The target is a DUF4440 domain-containing protein from Bacillaceae.

Target sequence: MKEIALKEHLYVLEEKLLQSDVRKSVIELEELLAHDFVEFGSSGGVFNKEITIGRLPNEETVGEMTITDFEIKLLAPHIVLTTFRLLKHKSMEYSLRSSIWKLTGEQWQMIFHQGTLSSN

Starting minibinder sequence: MSEETKEDIKFFLRQHLGMSEEEVEEAMEELSDSKKAEKFLDKLEKKAKKEKDRSGEVAVEAIRELLSQ

Co-folded model of the target and the binder:
Amino acid sequence: MKEIALKEHLYVLEEKLLQSDVRKSVIELEELLAHDFVEFGSSGGVFNKEITIGRLPNEETVGEMTITDFEIKLLAPHIVLTTFRLLKHKSMEYSLRSSIWKLTGEQWQMIFHQGTLSSN
Amino acid sequence: MSEETKEDIKFFLRQHLGMSEEEVEEAMEELSDSKKAEKFLDKLEKKAKKEKDRSGEVAVEAIRELLSQ
Repeated sequence: MKEIALKEHLYVLEEKLLQSDVRKSVIELEELLAHDFVEFGSSGGVFNKEITIGRLPNEETVGEMTITDFEIKLLAPHIVLTTFRLLKHKSMEYSLRSSIWKLTGEQWQMIFHQGTLSSN
Repeated sequence: MSEETKEDIKFFLRQHLGMSEEEVEEAMEELSDSKKAEKFLDKLEKKAKKEKDRSGEVAVEAIRELLSQ
């Protein structure tokens, strides 16, 4: 897969994780999150895969979110860093986001995510 | 269009737009003609918007990016 196609593929996967129907689907979350997934949330919380799958289905709807400045960096042939800005339109909350994705077999899975609140 | 680009587009059609093998084949014919490709992608984008399928909208834009390579 060309690097530009990989970038777009990971962008679609990041967008999927923002959609409420995906966030309510244990099956889709199991496919997208690695078994050793860890997140440092923008609120300062620490979450693993089990906690995330347990909390996202019951989460209040946050409304429309927009990804901007999406970039990738190949850390290794099968390990990619994504970085982007996130705007939650309902609350007007801005954050900077980073994720590490790992290819396992033929499936890209998120192994790490961090959010940092930002002013814009 | 290179074979690698065709395989990447087919991947997006299958994985992110949920197309069957037959639908992918038909889509690739539409995408081979630049004027037909734009109309076809506009239709897919409008469908994704109507269904509130944000990842589908992004997938259509990704295919546009791949075609512009």

All structures and binding effects described here are predicted by computation, not measured.

The first design combines the binder replacements S2W and H16I. S2, in a loop, only grazes target K2, while H16, on helix 1, hydrogen-bonds to target H9 and rests against target V12. With this pair, predicted binding weakens, and the starting design is kept. No reliable pose emerges. Isoleucine cannot form histidine's hydrogen bond and tryptophan adds considerable bulk, so either could be responsible.

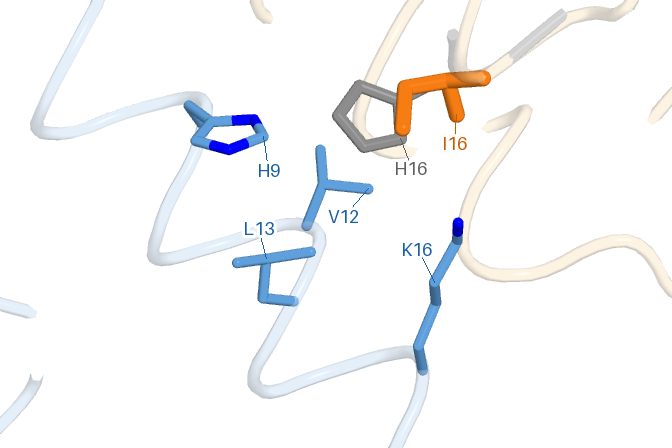
H16I modelled on the earlier pose beside target H9, V12, L13 and K16, with the old side chain gray, the new one orange and target residues blue. These views use one predicted model apiece and draw its polar contacts as dashes; only those that persist from model to model count as bonds in the text.

The next design makes H16V together with V58K and A59Y on helix 4. H16 contacts target H9 and V12, V58 lies against target Y11, V12 and E15, and A59 brushes target V12. With these replacements, the modelled complex seems more loosely bound. Its arrangement is uncertain, but a charge or a large ring may be hard to accommodate near the nonpolar target V12.

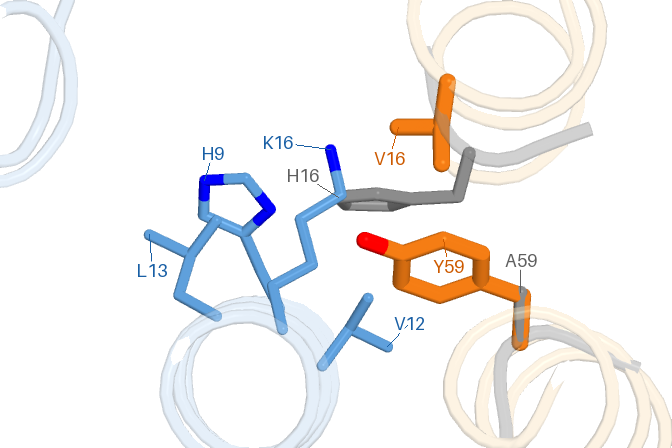
H16V and A59Y laid onto the earlier pose, near target H9, V12, L13 and K16.

E4R and F11K both alter helix 1, where E4 touches target K2 and hydrogen-bonds to its backbone, and F11 lies against target M1 and H9. The pair renders the binder less potent at binding the target in the prediction. The model cannot place it with confidence. Arginine might repel target K2, and lysine lacks phenylalanine's broad nonpolar face.

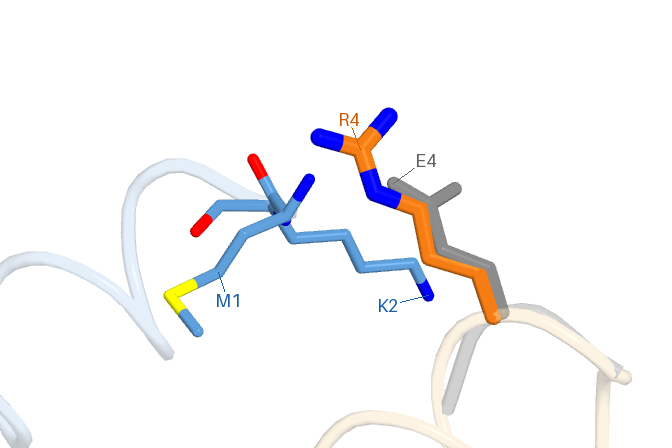
E4R superimposed on the earlier pose, beside target M1 and K2.

S34A changes a helix 3 residue with no lasting target contact. Modelling suggests that, upon this replacement, the binder gains affinity, and this becomes the best design so far. A34 also stays clear of the target, while binder R54 trades its packing against target Q19 for a backbone hydrogen bond to it. The contacts do not readily explain the gain; alanine's preference for helices may steady the fold.

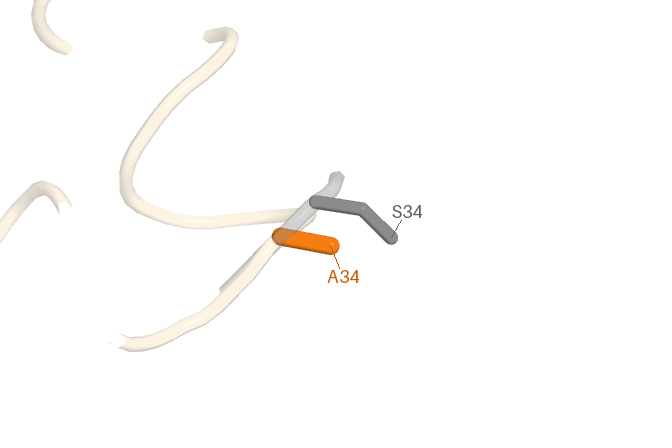
S34A, with no target residue close enough to be drawn.

With A34 carried forward, the next replacements are F12Y, D53W and L66I. F12 on helix 1 sits against target A5, E8 and H9, the loop residue D53 skims target Q19, and L66 on helix 4 meets target A5. For predicted binding, the combination is very harmful. No dependable pose results. An added hydroxyl, a bulky ring or altered branching could each disturb a close fit.

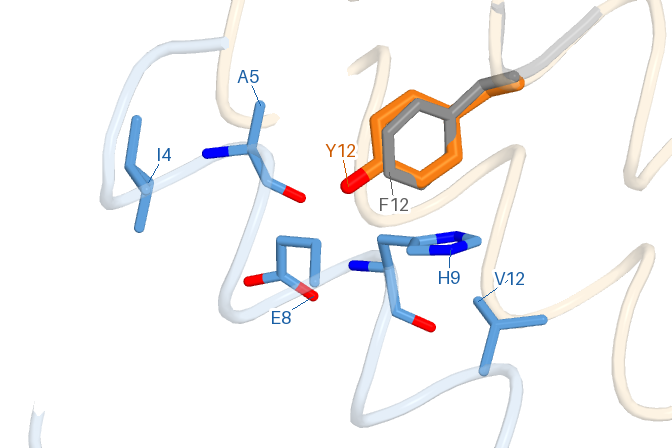
F12Y placed on the earlier pose, among target I4, A5, E8, H9 and V12.

D8L and F11E exchange the chemical character of neighbouring sites on helix 1. D8 touches target M1 and A5 and hydrogen-bonds to the backbone of target K2, while F11 contacts target M1 and H9. With these replacements, computed binding weakens sharply. The pose is unresolved, but leucine cannot supply that hydrogen bond, and glutamate is probably a poor substitute for a nonpolar ring.

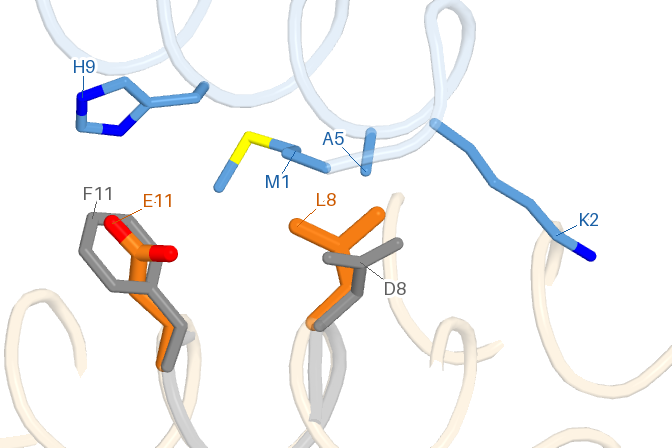
F11E and D8L laid onto the earlier pose, near target M1, K2, A5 and H9.

E4V and F11I put branched nonpolar residues where E4 hydrogen-bonds to the backbone of target K2 and F11 meets target M1 and H9. With this pair, the modelled complex seems far more loosely bound. The binder has no trustworthy placement. Valine gives up the hydrogen-bonding group, and isoleucine, though hydrophobic, may lack the shape needed at binder position 11.

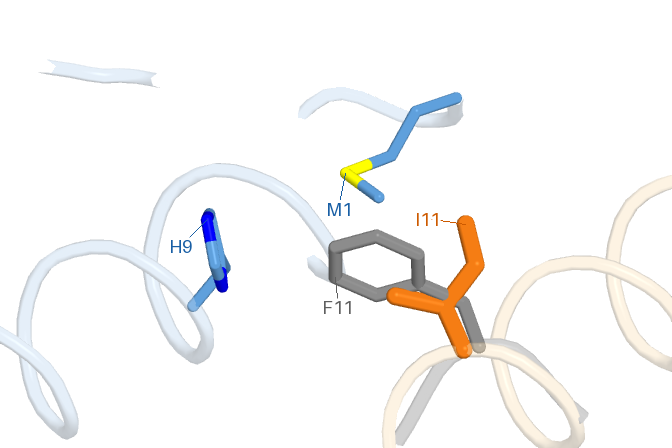
F11I overlaid on the earlier pose, beside target M1 and H9.

Another design combines F11H, H16Y and D53S. F11 and H16 both contact target H9, along with target M1 and V12 respectively, and D53 scarcely reaches target Q19. These replacements render the binder much less potent in the prediction. The geometry is doubtful, though histidine may be too polar to stand in for F11, or tyrosine too large for binder position 16.

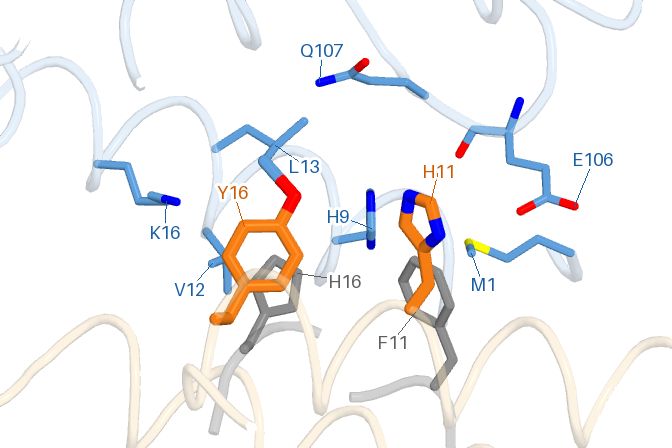
H16Y and F11H, with target residues including M1, H9, V12 and K16.

S55Q and Q69S follow. S55, on helix 4, lies against target E15 and K16 and hydrogen-bonds to target Q19, and the terminal Q69 touches target I4. Modelling suggests that the binder loses much of its affinity. No credible pose is found. Glutamine may crowd a space that suits serine, while shortening Q69 may withdraw its contact.

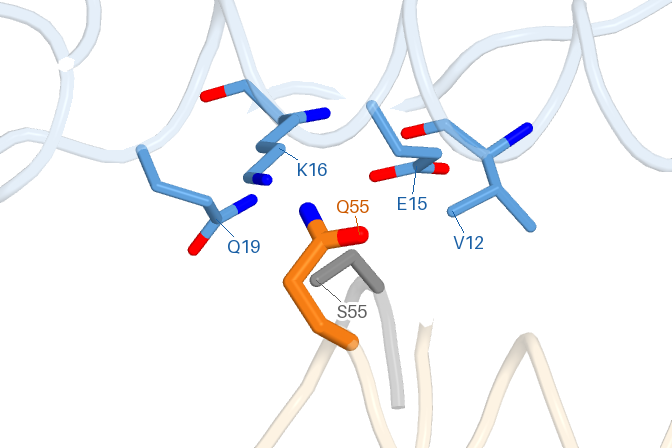
S55Q near target V12, E15, K16 and Q19.

The next design carries F12D, R54E and E65Q. F12 rests against target A5, E8 and H9; on helix 4, R54 forms a salt bridge with target E15 and a backbone hydrogen bond to target Q19, and E65 touches target I4. For predicted binding, the set is strongly harmful. Although the pose is uncertain, the new acidic groups could be repelled by target E8 and E15.

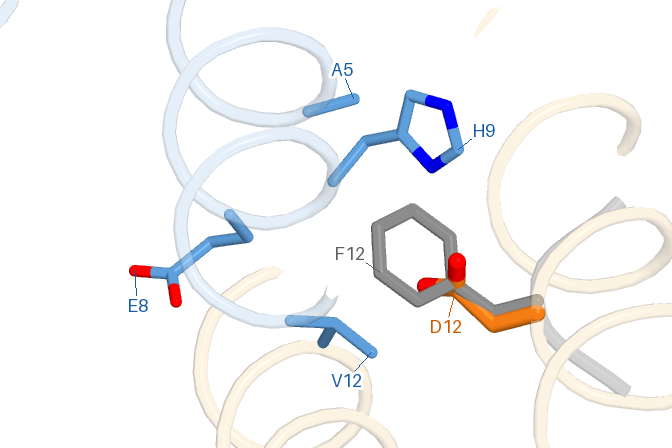
F12D set onto the earlier pose, near target A5, E8, H9 and V12.

S2D and E61R change S2, which grazes target K2, and E61, a helix 4 residue without a steady target contact. With this pair, predicted binding improves greatly, giving a new best design so far. D2 forms a salt bridge with target K2, as does R61 with target E8. Binder R54 gains a hydrogen bond to target Y11 and V58 now meets target E8, while R54 and S55 lose backbone hydrogen bonds to target Q19 and S55 leaves target K16. Charge complementarity is the likely reason, though the replacements' shares cannot be separated.

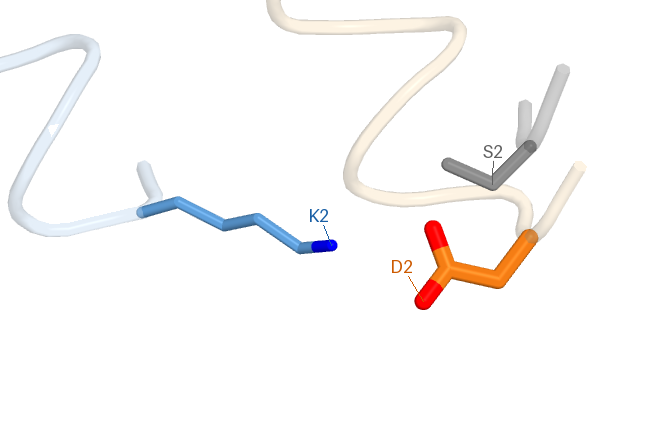
S2D beside target K2.

Building on D2 and R61, the next design adds the loop replacements D53N and Q69T. D53 now has no persistent target contact, and Q69 lightly touches target K2 and I4. With these changes, the modelled complex seems more loosely bound. N53 remains away from the target, T69 brushes only target K2, and binder R54 loses its hydrogen bond to target Y11. These small differences explain the decline only tentatively.

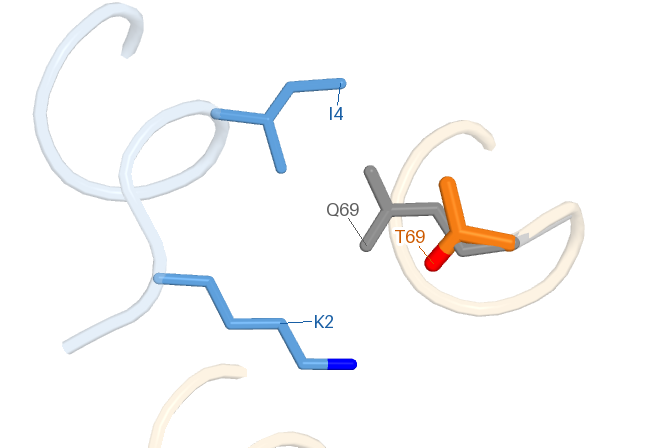
Q69T near target K2 and I4.

D2S and E65L each remove an acid. D2 forms the salt bridge with target K2, whereas E65 lies against target I4 and E8, close to the latter's like charge. The pair renders the binder far less potent in the prediction. S2 hardly reaches target K2, L65 keeps the packing against target I4 and E8, and binder V58 loses touch with target E8. The lost salt bridge may outweigh any relief of repulsion, although leucine could itself be unfavorable.

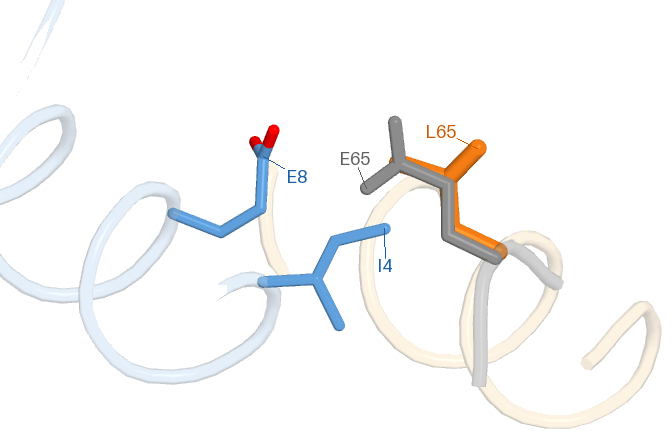
E65L beside target I4 and E8.

Q15A, H16G and F40L come next. Q15 on helix 1 and F40 on helix 3 have no stable target contacts, while H16 hydrogen-bonds to target H9 and touches target V12. Modelling suggests that the binder gains affinity, so this becomes the best design so far. A15 grazes target V12 and K16, G16 grazes target V12, and L40 stays out of the interface. Binder F11 and F12 now both reach target V12, and F11 moves from target M1 to L13, while binder D8 loses its contacts with target K2 and A5. Smaller side chains may let the rings settle against the target helix, which would fit the poorer results with isoleucine, valine and tyrosine at binder position 16. No replacement here can be credited alone.

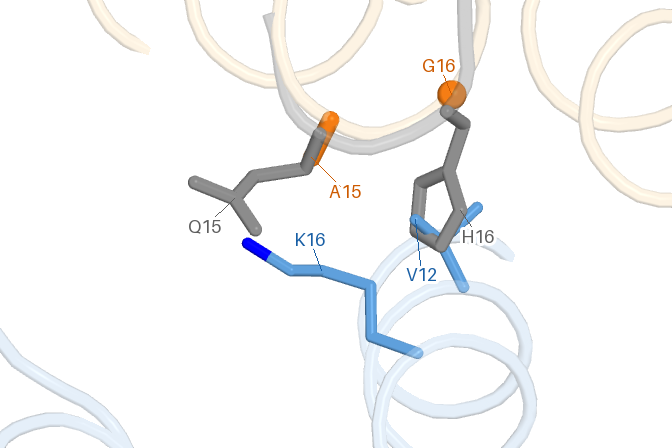
H16G and Q15A near target V12 and K16, with the old binder laid onto the new pose.

On this background, F11E and R61E alter the ring lying across target H9, V12 and L13 and the arginine paired with target E8. For predicted binding, the pair is severely harmful. Binder E11 touches target M1 and H9 but not V12 or L13, and E61 faces the like charge of target E8. Lost hydrophobic packing and new repulsion probably both contribute.

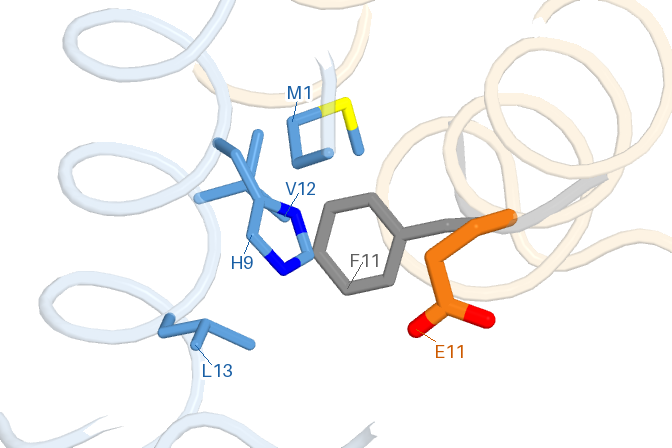
F11E with target M1, H9, V12 and L13.

F11V and S55K change the same ring, on target H9, V12 and L13, and a serine now in only faint contact with target Y11, V12 and E15. With these replacements, computed binding weakens markedly. No reliable pose is obtained. Valine may be too short to span the patch, and lysine too long for the serine's space.

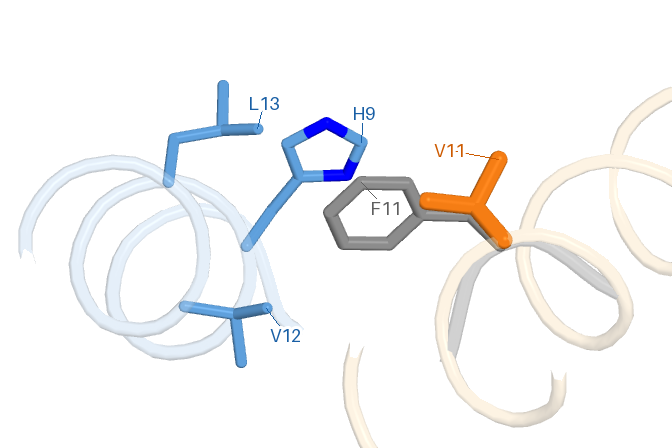
F11V laid onto the earlier pose, near target H9, V12 and L13.

S55Y alone alters that serine bordering target Y11, V12 and E15. With this replacement, the modelled complex seems much more loosely bound. The binder cannot be confidently positioned. Taken with the glutamine and lysine designs, this suggests that S55 makes little contact yet has little room to grow.

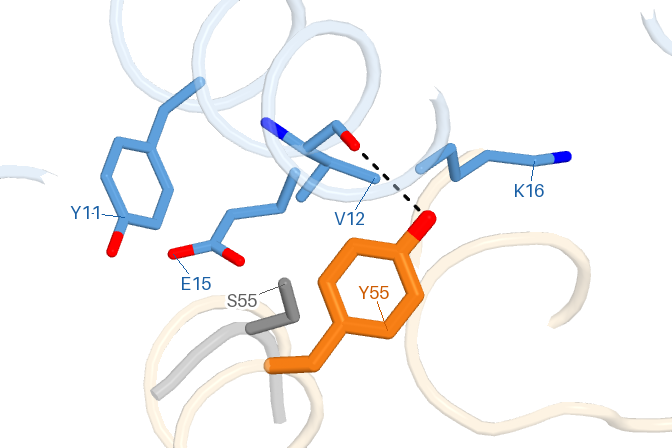
S55Y among target Y11, V12, E15 and K16.

V58L lengthens the side chain resting against target E8 and Y11 by one carbon. It renders the binder much less potent in the prediction. L58 touches the same residues, and binder D8 regains its hydrogen bond to the backbone of target K2, so the contacts do not explain the loss. Valine's compact shape may simply fit better.

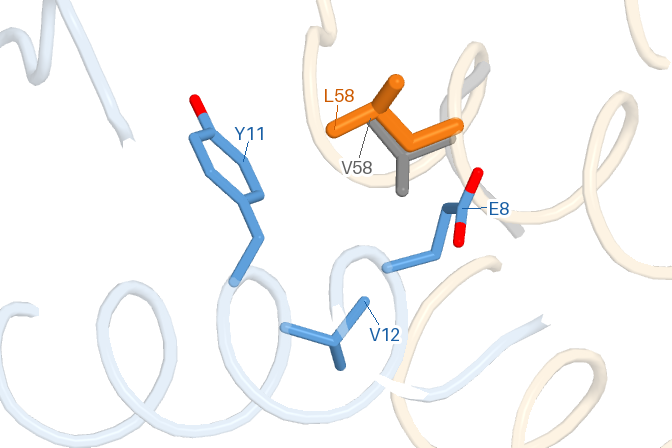
V58L beside target E8, Y11 and V12.

E4A and F11L remove the glutamate that hydrogen-bonds to the backbone of target K2 and the ring covering target H9, V12 and L13. Modelling suggests that the binder loses a great deal of affinity. The pose is again uncertain. Alanine cannot make the side-chain hydrogen bond, and leucine may not reproduce phenylalanine's flat surface.

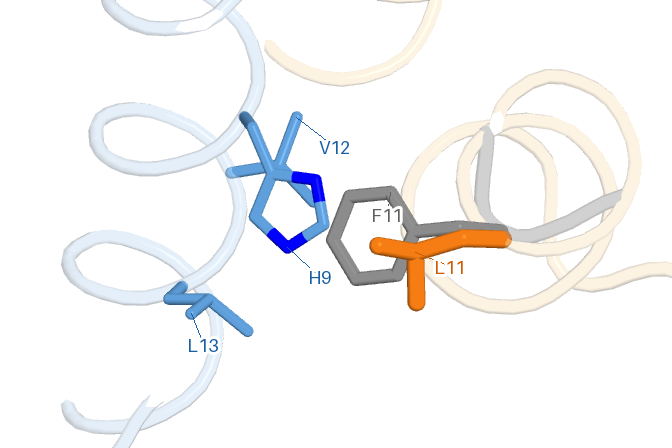
F11L superimposed on the earlier pose, near target H9, V12 and L13.

The best design overall carries S2D, Q15A, H16G, S34A, F40L and E61R. It is predicted to bind far better than the starting design, and its interface is modelled with confidence.

Final sequence: MDEETKEDIKFFLRAGLGMSEEEVEEAMEELSDAKKAEKLLDKLEKKAKKEKDRSGEVAVRAIRELLSQ

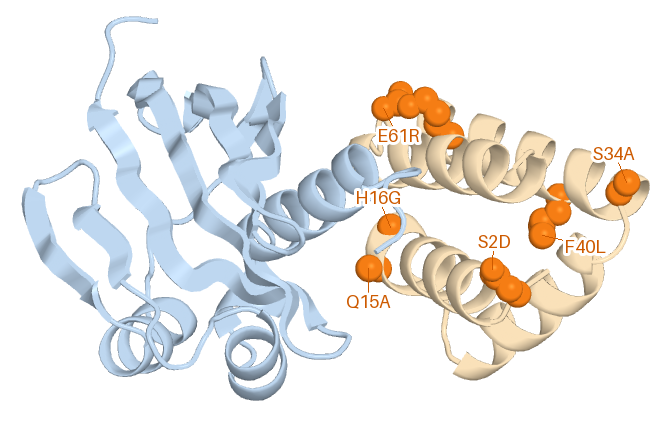
The whole final complex, with the target pale blue, the binder pale orange and side chains that differ from the start as orange spheres.

The predictions favor a binder that covers the target's N-terminal residues and the adjoining helix with nonpolar side chains, flanked by complementary charges. Binder F11 spans target H9, V12 and L13, and F12 covers target A5, E8, H9 and V12. Every design replacing either phenylalanine fares worse in the models, although always with other changes present. On helix 4, compact V58 meets target E8 and Y11, A62 meets target E8, and L66 meets target I4 and A5, with E65 and the terminal Q69 also touching target I4.

The favored polar arrangement is an acid at binder position 2 facing target K2, hydrogen-bonding E4 and T5 beside it, and arginine at position 61 facing target E8. Small residues appear to suit binder positions 15, 16 and 55, and alanine helps at position 34, away from the interface. The predictions argue against losing the salt bridges, bringing further acids near target E8, substituting polar or aliphatic residues for the phenylalanines, and enlarging S55 or V58.